# Mutating a minibinder against a bacterial DUF3800 protein

Our target is a bacterial DUF3800 domain-containing protein.

Target sequence: MHFFYLDEAGCNLRDLQNDEAPIFVLGGIIVKDKGWNKTHGEFEKIINVYFNNVVPNNFELHSHELLSPNGDGHFAGHERASRNKLAIDLLTLLQTRGHQVFLHAIDKNKLHAYDVAPIRNKEHVELKTPYLLCYDNGITTIEWFVKERLGSTARGMVIIDEKDGLKIEIEELTKHRRFHPTKTKRVKWISEFSYPIDSEKNPMVQLSDLVCFTTKKYLGIENGYHDAYPKVAKEFFRDLYSIIDDRLIKKGIVAEEGRHAAAFNDFMRDVTPKPRNGWKTRRY

Starting minibinder: LMEELREFAREMRREFRRIRREGGGSEMVEEVLDLLDLMLEAENEFEALWYFTKYTAAYHKWERSQ

Predicted structure:
Amino acid sequence: MHFFYLDEAGCNLRDLQNDEAPIFVLGGIIVKDKGWNKTHGEFEKIINVYFNNVVPNNFELHSHELLSPNGDGHFAGHERASRNKLAIDLLTLLQTRGHQVFLHAIDKNKLHAYDVAPIRNKEHVELKTPYLLCYDNGITTIEWFVKERLGSTARGMVIIDEKDGLKIEIEELTKHRRFHPTKTKRVKWISEFSYPIDSEKNPMVQLSDLVCFTTKKYLGIENGYHDAYPKVAKEFFRDLYSIIDDRLIKKGIVAEEGRHAAAFNDFMRDVTPKPRNGWKTRRY
Amino acid sequence: LMEELREFAREMRREFRRIRREGGGSEMVEEVLDLLDLMLEAENEFEALWYFTKYTAAYHKWERSQ
Repeated sequence: MHFFYLDEAGCNLRDLQNDEAPIFVLGGIIVKDKGWNKTHGEFEKIINVYFNNVVPNNFELHSHELLSPNGDGHFAGHERASRNKLAIDLLTLLQTRGHQVFLHAIDKNKLHAYDVAPIRNKEHVELKTPYLLCYDNGITTIEWFVKERLGSTARGMVIIDEKDGLKIEIEELTKHRRFHPTKTKRVKWISEFSYPIDSEKNPMVQLSDLVCFTTKKYLGIENGYHDAYPKVAKEFFRDLYSIIDDRLIKKGIVAEEGRHAAAFNDFMRDVTPKPRNGWKTRRY
Repeated sequence: LMEELREFAREMRREFRRIRREGGGSEMVEEVLDLLDLMLEAENEFEALWYFTKYTAAYHKWERSQ
């Protein structure tokens, strides 16, 4: 059994048409059932080292607190060099533990430009659409990975934060894809149910949060949304994203899976942000 | 939201049926009409939103070809 720890970044109504944060990311880490305990233990060791064995009560890693300019929450007033080292150590855990990553993304500004029906609840549509597009492609990517890379007897399960406001939508999409009226279109290698969990007690969800946050920041940098960031910050997010990119189950961010009409595949390619060519050695 | 998507789909279906009647028919117009019908037949909000996003892509392809 392989667990796909799903998280998102950029799911905010007020981010629509916001030049600073128009990127939506969906995805996370892939963990084999036998590897879970060791990764949990290594995560806790890294956290303990950072806090000099005095970890705050009910500590939960929030990437926006860790990687804010001056630190927030449990990281408020902590030195940037120390906070940056923690982010590197945590993402390096994916490499040392052999965890792979799945990612999908939408540029909400490009999505917004495509057409706007005169609907009273348009903002609600615009909130859900990036998630639905990324998760539909995510199901296709997960099915492909389990079937073609893990083998015909392997199975995957999607794990979500129980506090995720769209968990019902995820469950309905998974059910629709599994029980599609057309038998040849049914997904078979993904479990029929998603499992909601408490992120406070699960390092894997916290690592997926860091993956999604880092990816959102770097896609923003590489698509012209963070031009005002200092050079050193842009280079730091490039280096973090390089660790994530090395673990992707696909070569880069996937726009479309080729299973749709050409118009929809062209649409998905247009709205999917990617790092620009030569990003790994880019100087800012 | 479901009824607003249905009202939109009915309005656009009338418009594209008119285009087809007036000699503007094409394979792209038929794709748009099929997706609008699927929106109207949708049994839940997610199915309707899904066909709405597909409609959006097909509409832009048709619009660019005009």

Every structure and binding outcome here is computed, not measured.

## Glutamate 45 to tyrosine, phenylalanine 46 to leucine

On the binder's third helix, Glu45 forms a salt bridge with target Lys128, while Phe46 rests against target Leu132, Glu169 and Glu172. If we mutate both, predicted binding drops sharply. No reliable pose emerges, perhaps for want of the charge, the ring or both.

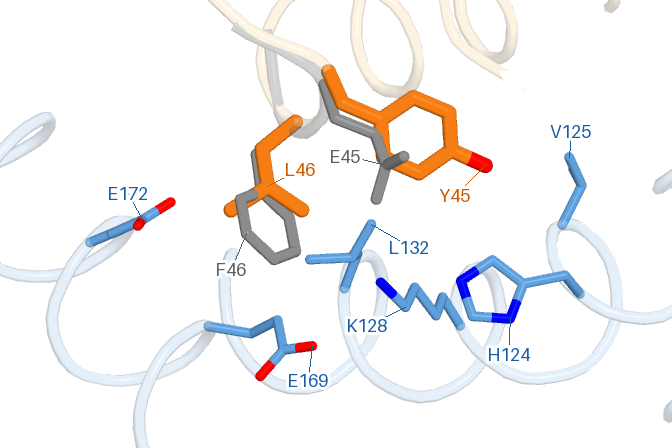
Positions 45 (tyrosine) and 46 (leucine) overlaid on the earlier pose near target Lys128 and Leu132, with old side chains gray, new ones orange and target residues blue. Each close-up shows one of several predicted models, with close polar atoms joined by dashes; only those that persist from model to model count as bonds in the text.

## Alanine 57 to leucine, tyrosine 59 to glutamine

Further along, Ala57 meets target Phe264 and Phe267; Tyr59 has no lasting partner. Placed in the working design, these mutations shift predicted binding very unfavorably. The complex becomes uncertain, and leucine may be too bulky here.

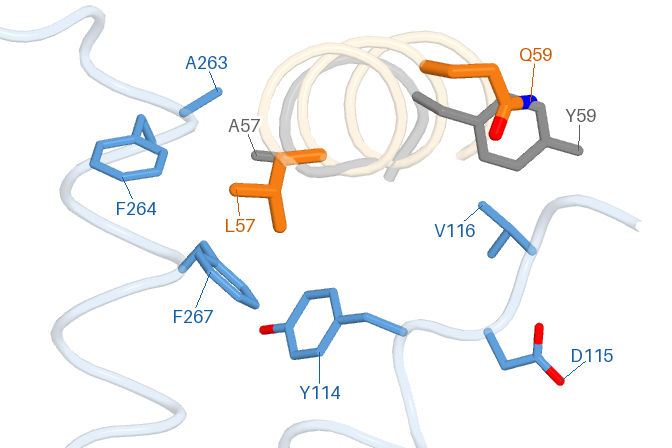
Alanine 57 to leucine and tyrosine 59 to glutamine, with target Val116, Phe264 and Phe267.

## Glutamate 4 to aspartate, phenylalanine 46 to tyrosine

Glu4, on the first helix, touches target Ile119, Arg120 and Asn121; Phe46 lies against target Leu132, Glu169 and Glu172. Swapped in, this pair boosts predicted binding, and we keep both.

Asp4 loses a salt bridge to Arg120 but still hydrogen-bonds to Asn121. Tyr46 contacts target Leu132, Leu173 and His176, and binder Glu47 gains a hydrogen bond to that histidine. A ring with a polar tip plausibly suits this mixed surface, though either mutation could contribute.

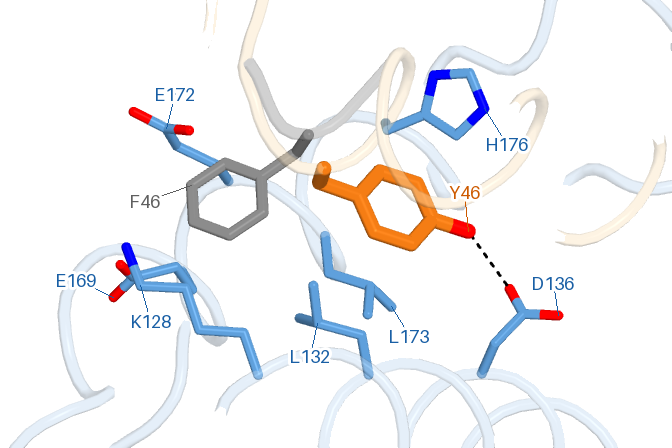
Phenylalanine 46 to tyrosine, with target Leu132, Leu173 and His176.

## Lysine 54 to glutamate, tyrosine 55 to leucine

Lys54 hydrogen-bonds to target His260 and leans on Phe264, close to the target's like-charged Lys185. Tyr55 touches target Val116. With these mutations, modelled binding weakens. Glu54 retains only Phe264 and Leu55 loses its partner, which may outweigh any relief from repulsion.

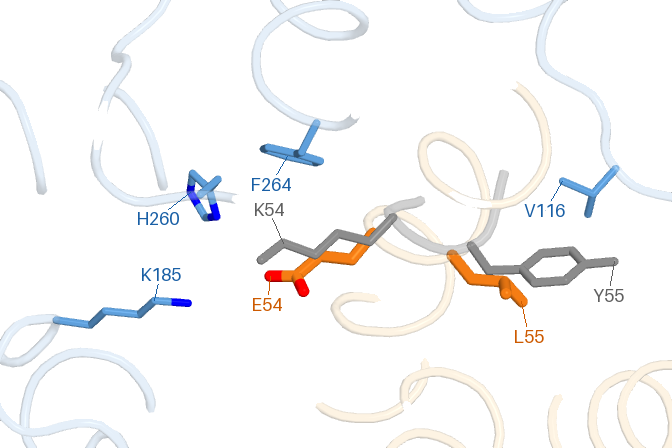
Lysine 54 to glutamate and tyrosine 55 to leucine, with target Val116, Lys185, His260 and Phe264.

## Aspartate 4 to glutamate, methionine 28 to glutamate

Asp4 contacts target Arg120 and Asn121, while Met28, on the second helix, has no regular partner. The predicted effect on binding is negative. Glu4 reaches target Ile119 and hydrogen-bonds to Asn121, and Glu28 stays unengaged, so the contacts offer no clear explanation.

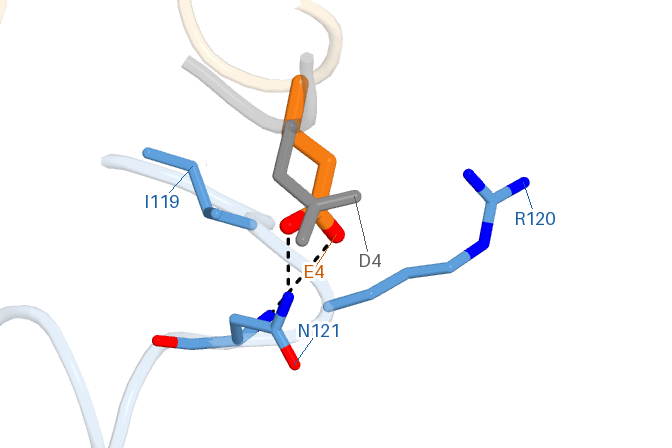
Aspartate 4 to glutamate, with target Ile119, Arg120 and Asn121.

## Aspartate 4 to tyrosine, threonine 53 to isoleucine, threonine 56 to lysine

Asp4 again starts beside target Arg120 and Asn121. Thr53 touches target Leu133 and Phe267, and Thr56 touches target Tyr114 and Val116. Once these mutations are introduced, we have a tighter predicted binder, our new working design.

Tyr4 lies against target Ile119 and Val125. Ile53 adds target Thr129 and probably suits its hydrophobic neighbors better than threonine. Lys56 keeps Tyr114 and forms salt bridges with target Asp115 and Glu126. Elsewhere, binder Lys54 pairs with target Glu256, and the second helix meets target His260. We cannot credit any mutation alone.

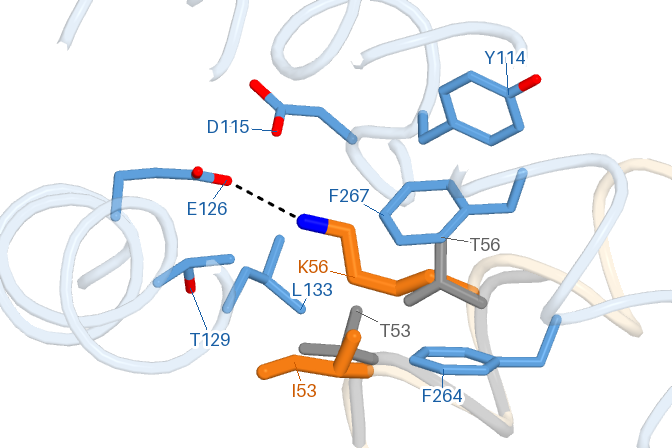
Threonine 53 to isoleucine and threonine 56 to lysine, with target Asp115, Glu126, Leu133 and Phe267.

## Leucine 1 to valine, glutamate 47 to proline, lysine 54 to leucine

Leu1 touches target His124 and Val125, Glu47 touches target His176, and Lys54 pairs with target Glu256. If we replace them, expected binding falls steeply. The pose shifts, Val1 disengages, Pro47 only grazes His176, and Leu54 keeps target Phe264 without the salt bridge. Proline may also distort the helix.

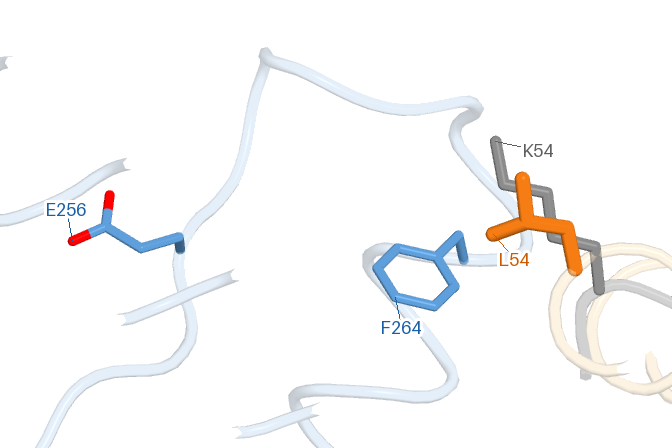
Lysine 54 to leucine, with target Glu256 and Phe264.

## Glutamate 45 to methionine, tyrosine 46 to lysine, lysine 56 to tyrosine

Glu45 pairs with target Lys128, Lys56 pairs with target Asp115 and Glu126, and Tyr46 covers target Leu132, Leu173 and His176. In the working design, these mutations move predicted binding strongly downward. No dependable pose remains, plausibly because charge pairing and aromatic packing go together.

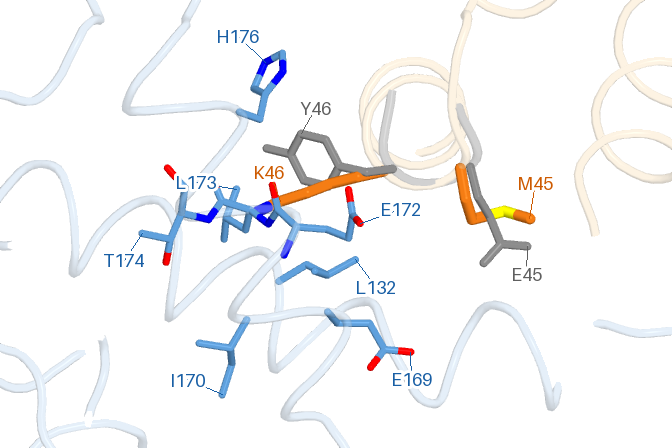
Tyrosine 46 to lysine and glutamate 45 to methionine, overlaid on the earlier pose near target Leu132, Leu173 and His176.

## Tyrosine 46 to glutamate, alanine 57 to methionine, lysine 61 to arginine

Tyr46 sits on that same patch, Ala57 meets target Ala263 and Phe267, and Lys61 brushes Ala263. Swapped in, the mutations severely impair predicted binding, leaving no trustworthy pose. Glu46 may be repelled by target Glu169 and Glu172, and Met57 may be too large.

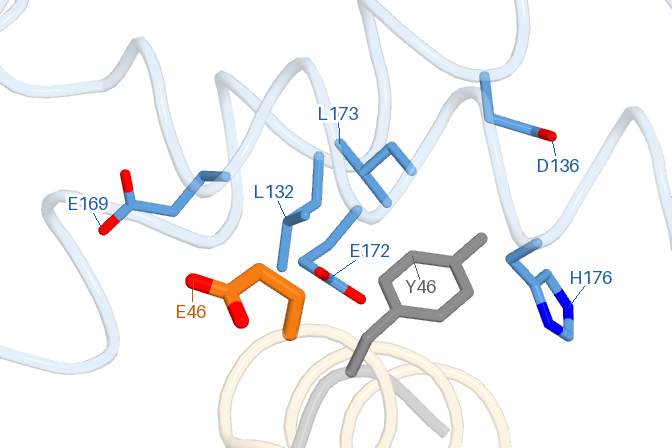
Tyrosine 46 to glutamate, with target Leu132, Glu169, Glu172 and His176.

## Tryptophan 50 to phenylalanine, tyrosine 55 to phenylalanine

Trp50 contacts target Leu133, Asp136 and Phe264, while Tyr55 now only skims target Val116. With both mutations, computed binding improves, and we carry them forward. Phe50 keeps just Asp136, and Phe55 still skims Val116. The smaller ring at 50 may fit more easily, but the contacts don't account for the gain.

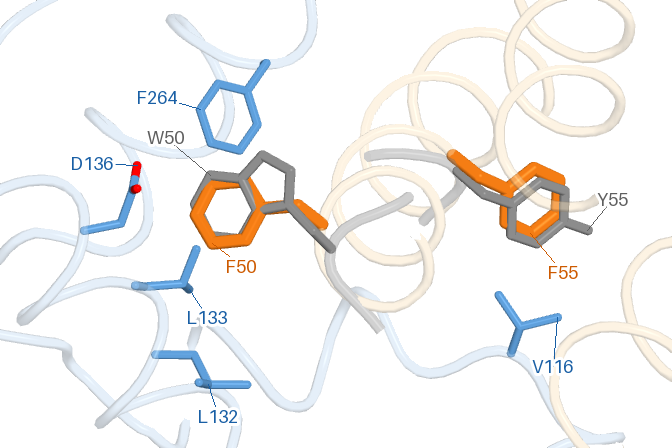
Tryptophan 50 and tyrosine 55 to phenylalanine, with target Val116, Leu133, Asp136 and Phe264.

## Alanine 58 to methionine, tyrosine 59 to arginine

Ala58 lightly touches target Ala263, and Tyr59 now rests on target Val116. The predicted effect on binding is strongly negative, with no settled pose. Crowding at 58 or losing the ring at 59 could be responsible.

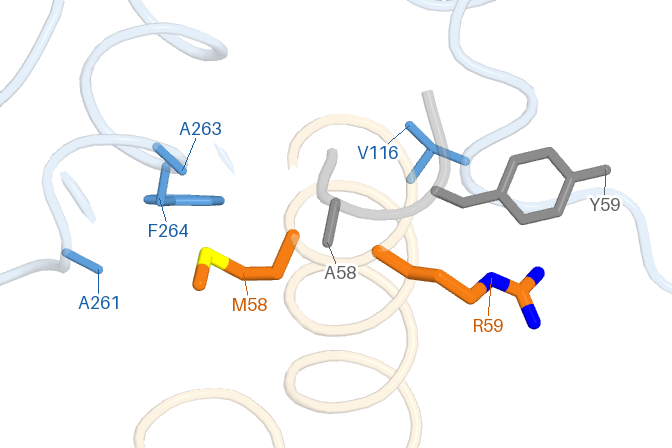
Alanine 58 to methionine and tyrosine 59 to arginine, with target Val116 and Ala263.

## Tyrosine 4 to glutamate, asparagine 44 to threonine, phenylalanine 52 to tyrosine

Tyr4 now leans on target Lys122, the loop residue Asn44 grazes target His176, and Phe52 touches target Ile119. Once mutated, the binder is predicted to be neither much tighter nor much weaker, so the working design stands. Glu4 bonds to target Arg120 and Asn121, Thr44 disengages, and Tyr52 adds target Val125. Gains and losses may cancel.

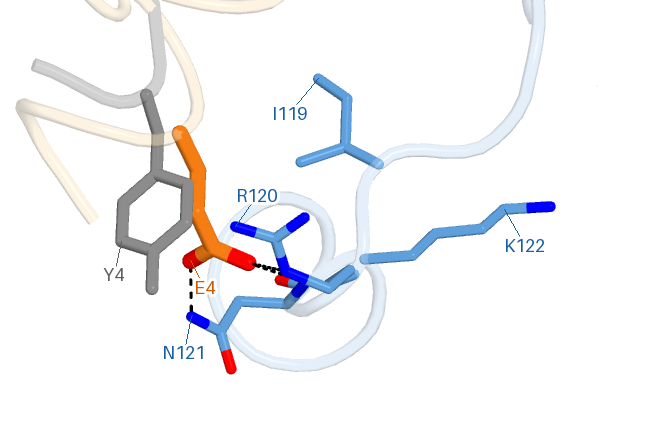
Tyrosine 4 to glutamate, with target Arg120, Asn121 and Lys122.

## Glutamate 41 to alanine, phenylalanine 52 to tyrosine

Glu41, on the second helix, has no steady partner, and Phe52 contacts target Ile119. If we apply these mutations, predicted binding stays roughly flat, and we keep neither. Neither new residue holds a contact, but binder Phe8 picks up Ile119, perhaps compensating.

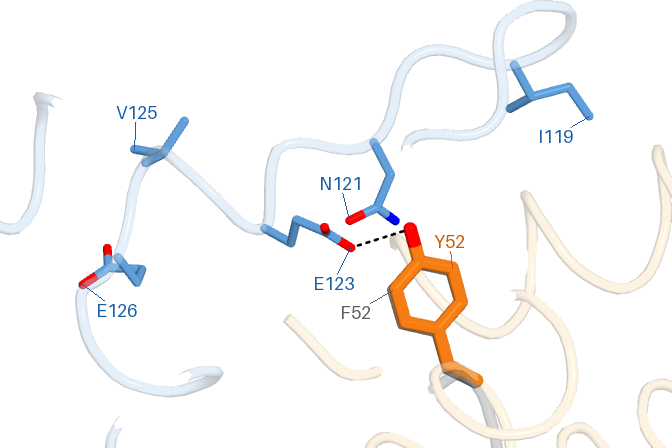
Phenylalanine 52 to tyrosine, with target Ile119 and Val125.

## Leucine 38 to arginine, tyrosine 51 to leucine

Leu38 just reaches target His260, while Tyr51 makes no lasting target contact. Placed in the working design, the mutations shift modelled binding far downward. Neither new side chain engages, and binder Glu31, Asp34 and Leu35 all lose His260. The original residues may help position the second helix.

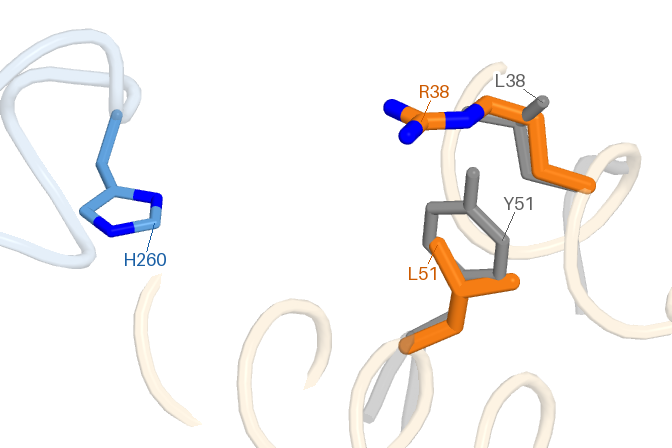
Leucine 38 to arginine and tyrosine 51 to leucine, with target His260.

## Lysine 54 to arginine, tyrosine 59 to phenylalanine

Lys54 contacts target Glu256 and Phe264, and Tyr59 lies on target Val116. Swapped in, this pair impairs predicted binding. Arg54 keeps Phe264 but loses the salt bridge, and Phe59 only brushes Val116. Positive charge alone may not be enough at 54.

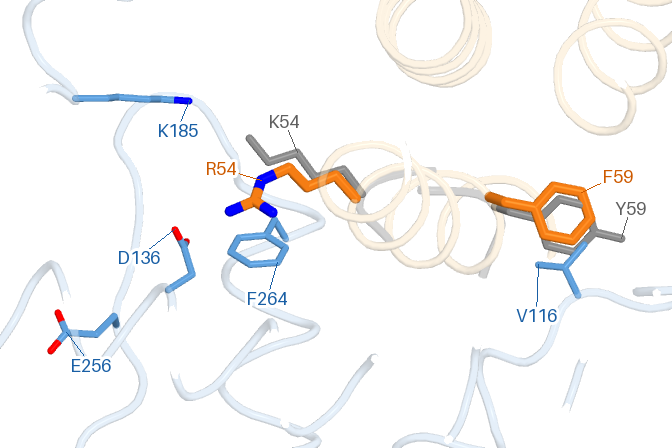
Lysine 54 to arginine and tyrosine 59 to phenylalanine, with target Val116, Glu256 and Phe264.

## Isoleucine 53 to leucine, phenylalanine 55 to glutamine

Ile53 nestles against target Thr129, Leu133 and Phe267, while Phe55 grazes target Val116. With these mutations, expected binding weakens greatly, and no credible pose emerges. Isoleucine's branching may matter, or the ring at 55 may support the fold.

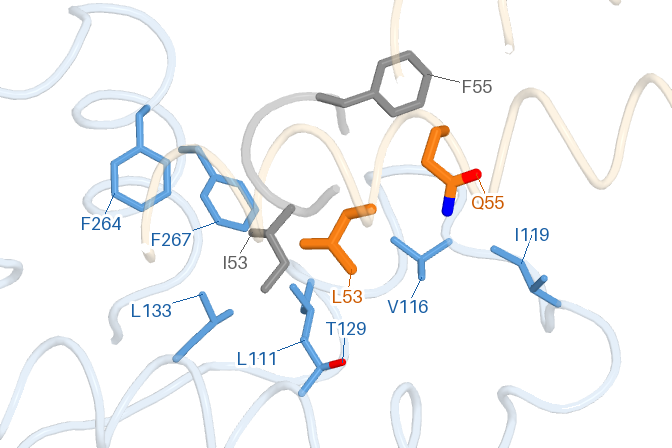
Isoleucine 53 to leucine and phenylalanine 55 to glutamine, with target Val116, Thr129, Leu133 and Phe267.

## What this target wants

Our best design carries Tyr4, Tyr46, Phe50, Ile53, Phe55 and Lys56. It has a confidently modelled interface and far better predicted binding than the start.

Final sequence: LMEYLREFAREMRREFRRIRREGGGSEMVEEVLDLLDLMLEAENEYEALFYFIKFKAAYHKWERSQ

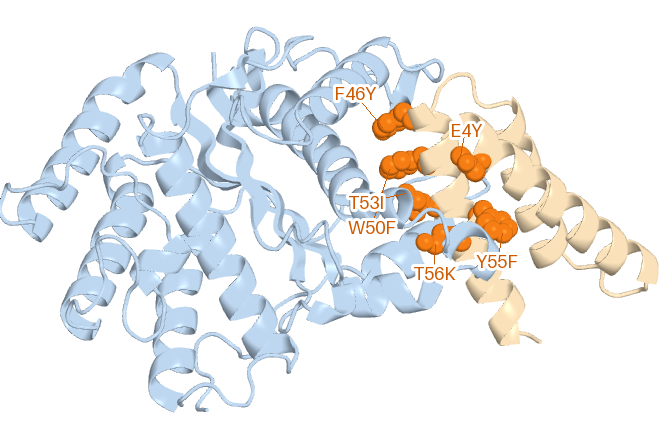
The final complex, target pale blue and binder pale orange, with side chains that differ from the start as orange spheres.

Because mutations always came in groups, each preference is an inference. The predictions favor an interface carried by the binder's third helix: tyrosine at 46 against target Leu173 and His176, phenylalanine at 50 beside target Asp136, isoleucine at 53 against target Leu133 and Phe267, and small alanines at 57 and 58. They favor lysines at 54 and 56, pairing with target Glu256 and Asp115, along with a ring at 55 and tyrosine at 59 near target Val116.

At the edges, they favor keeping the second helix against target His260, while positions 4 and 52 look more forgiving. They disfavor losing the ring at 46, adding bulk at 57 or 58, replacing the binder's Glu45 or those lysines, and putting proline in the binding helix.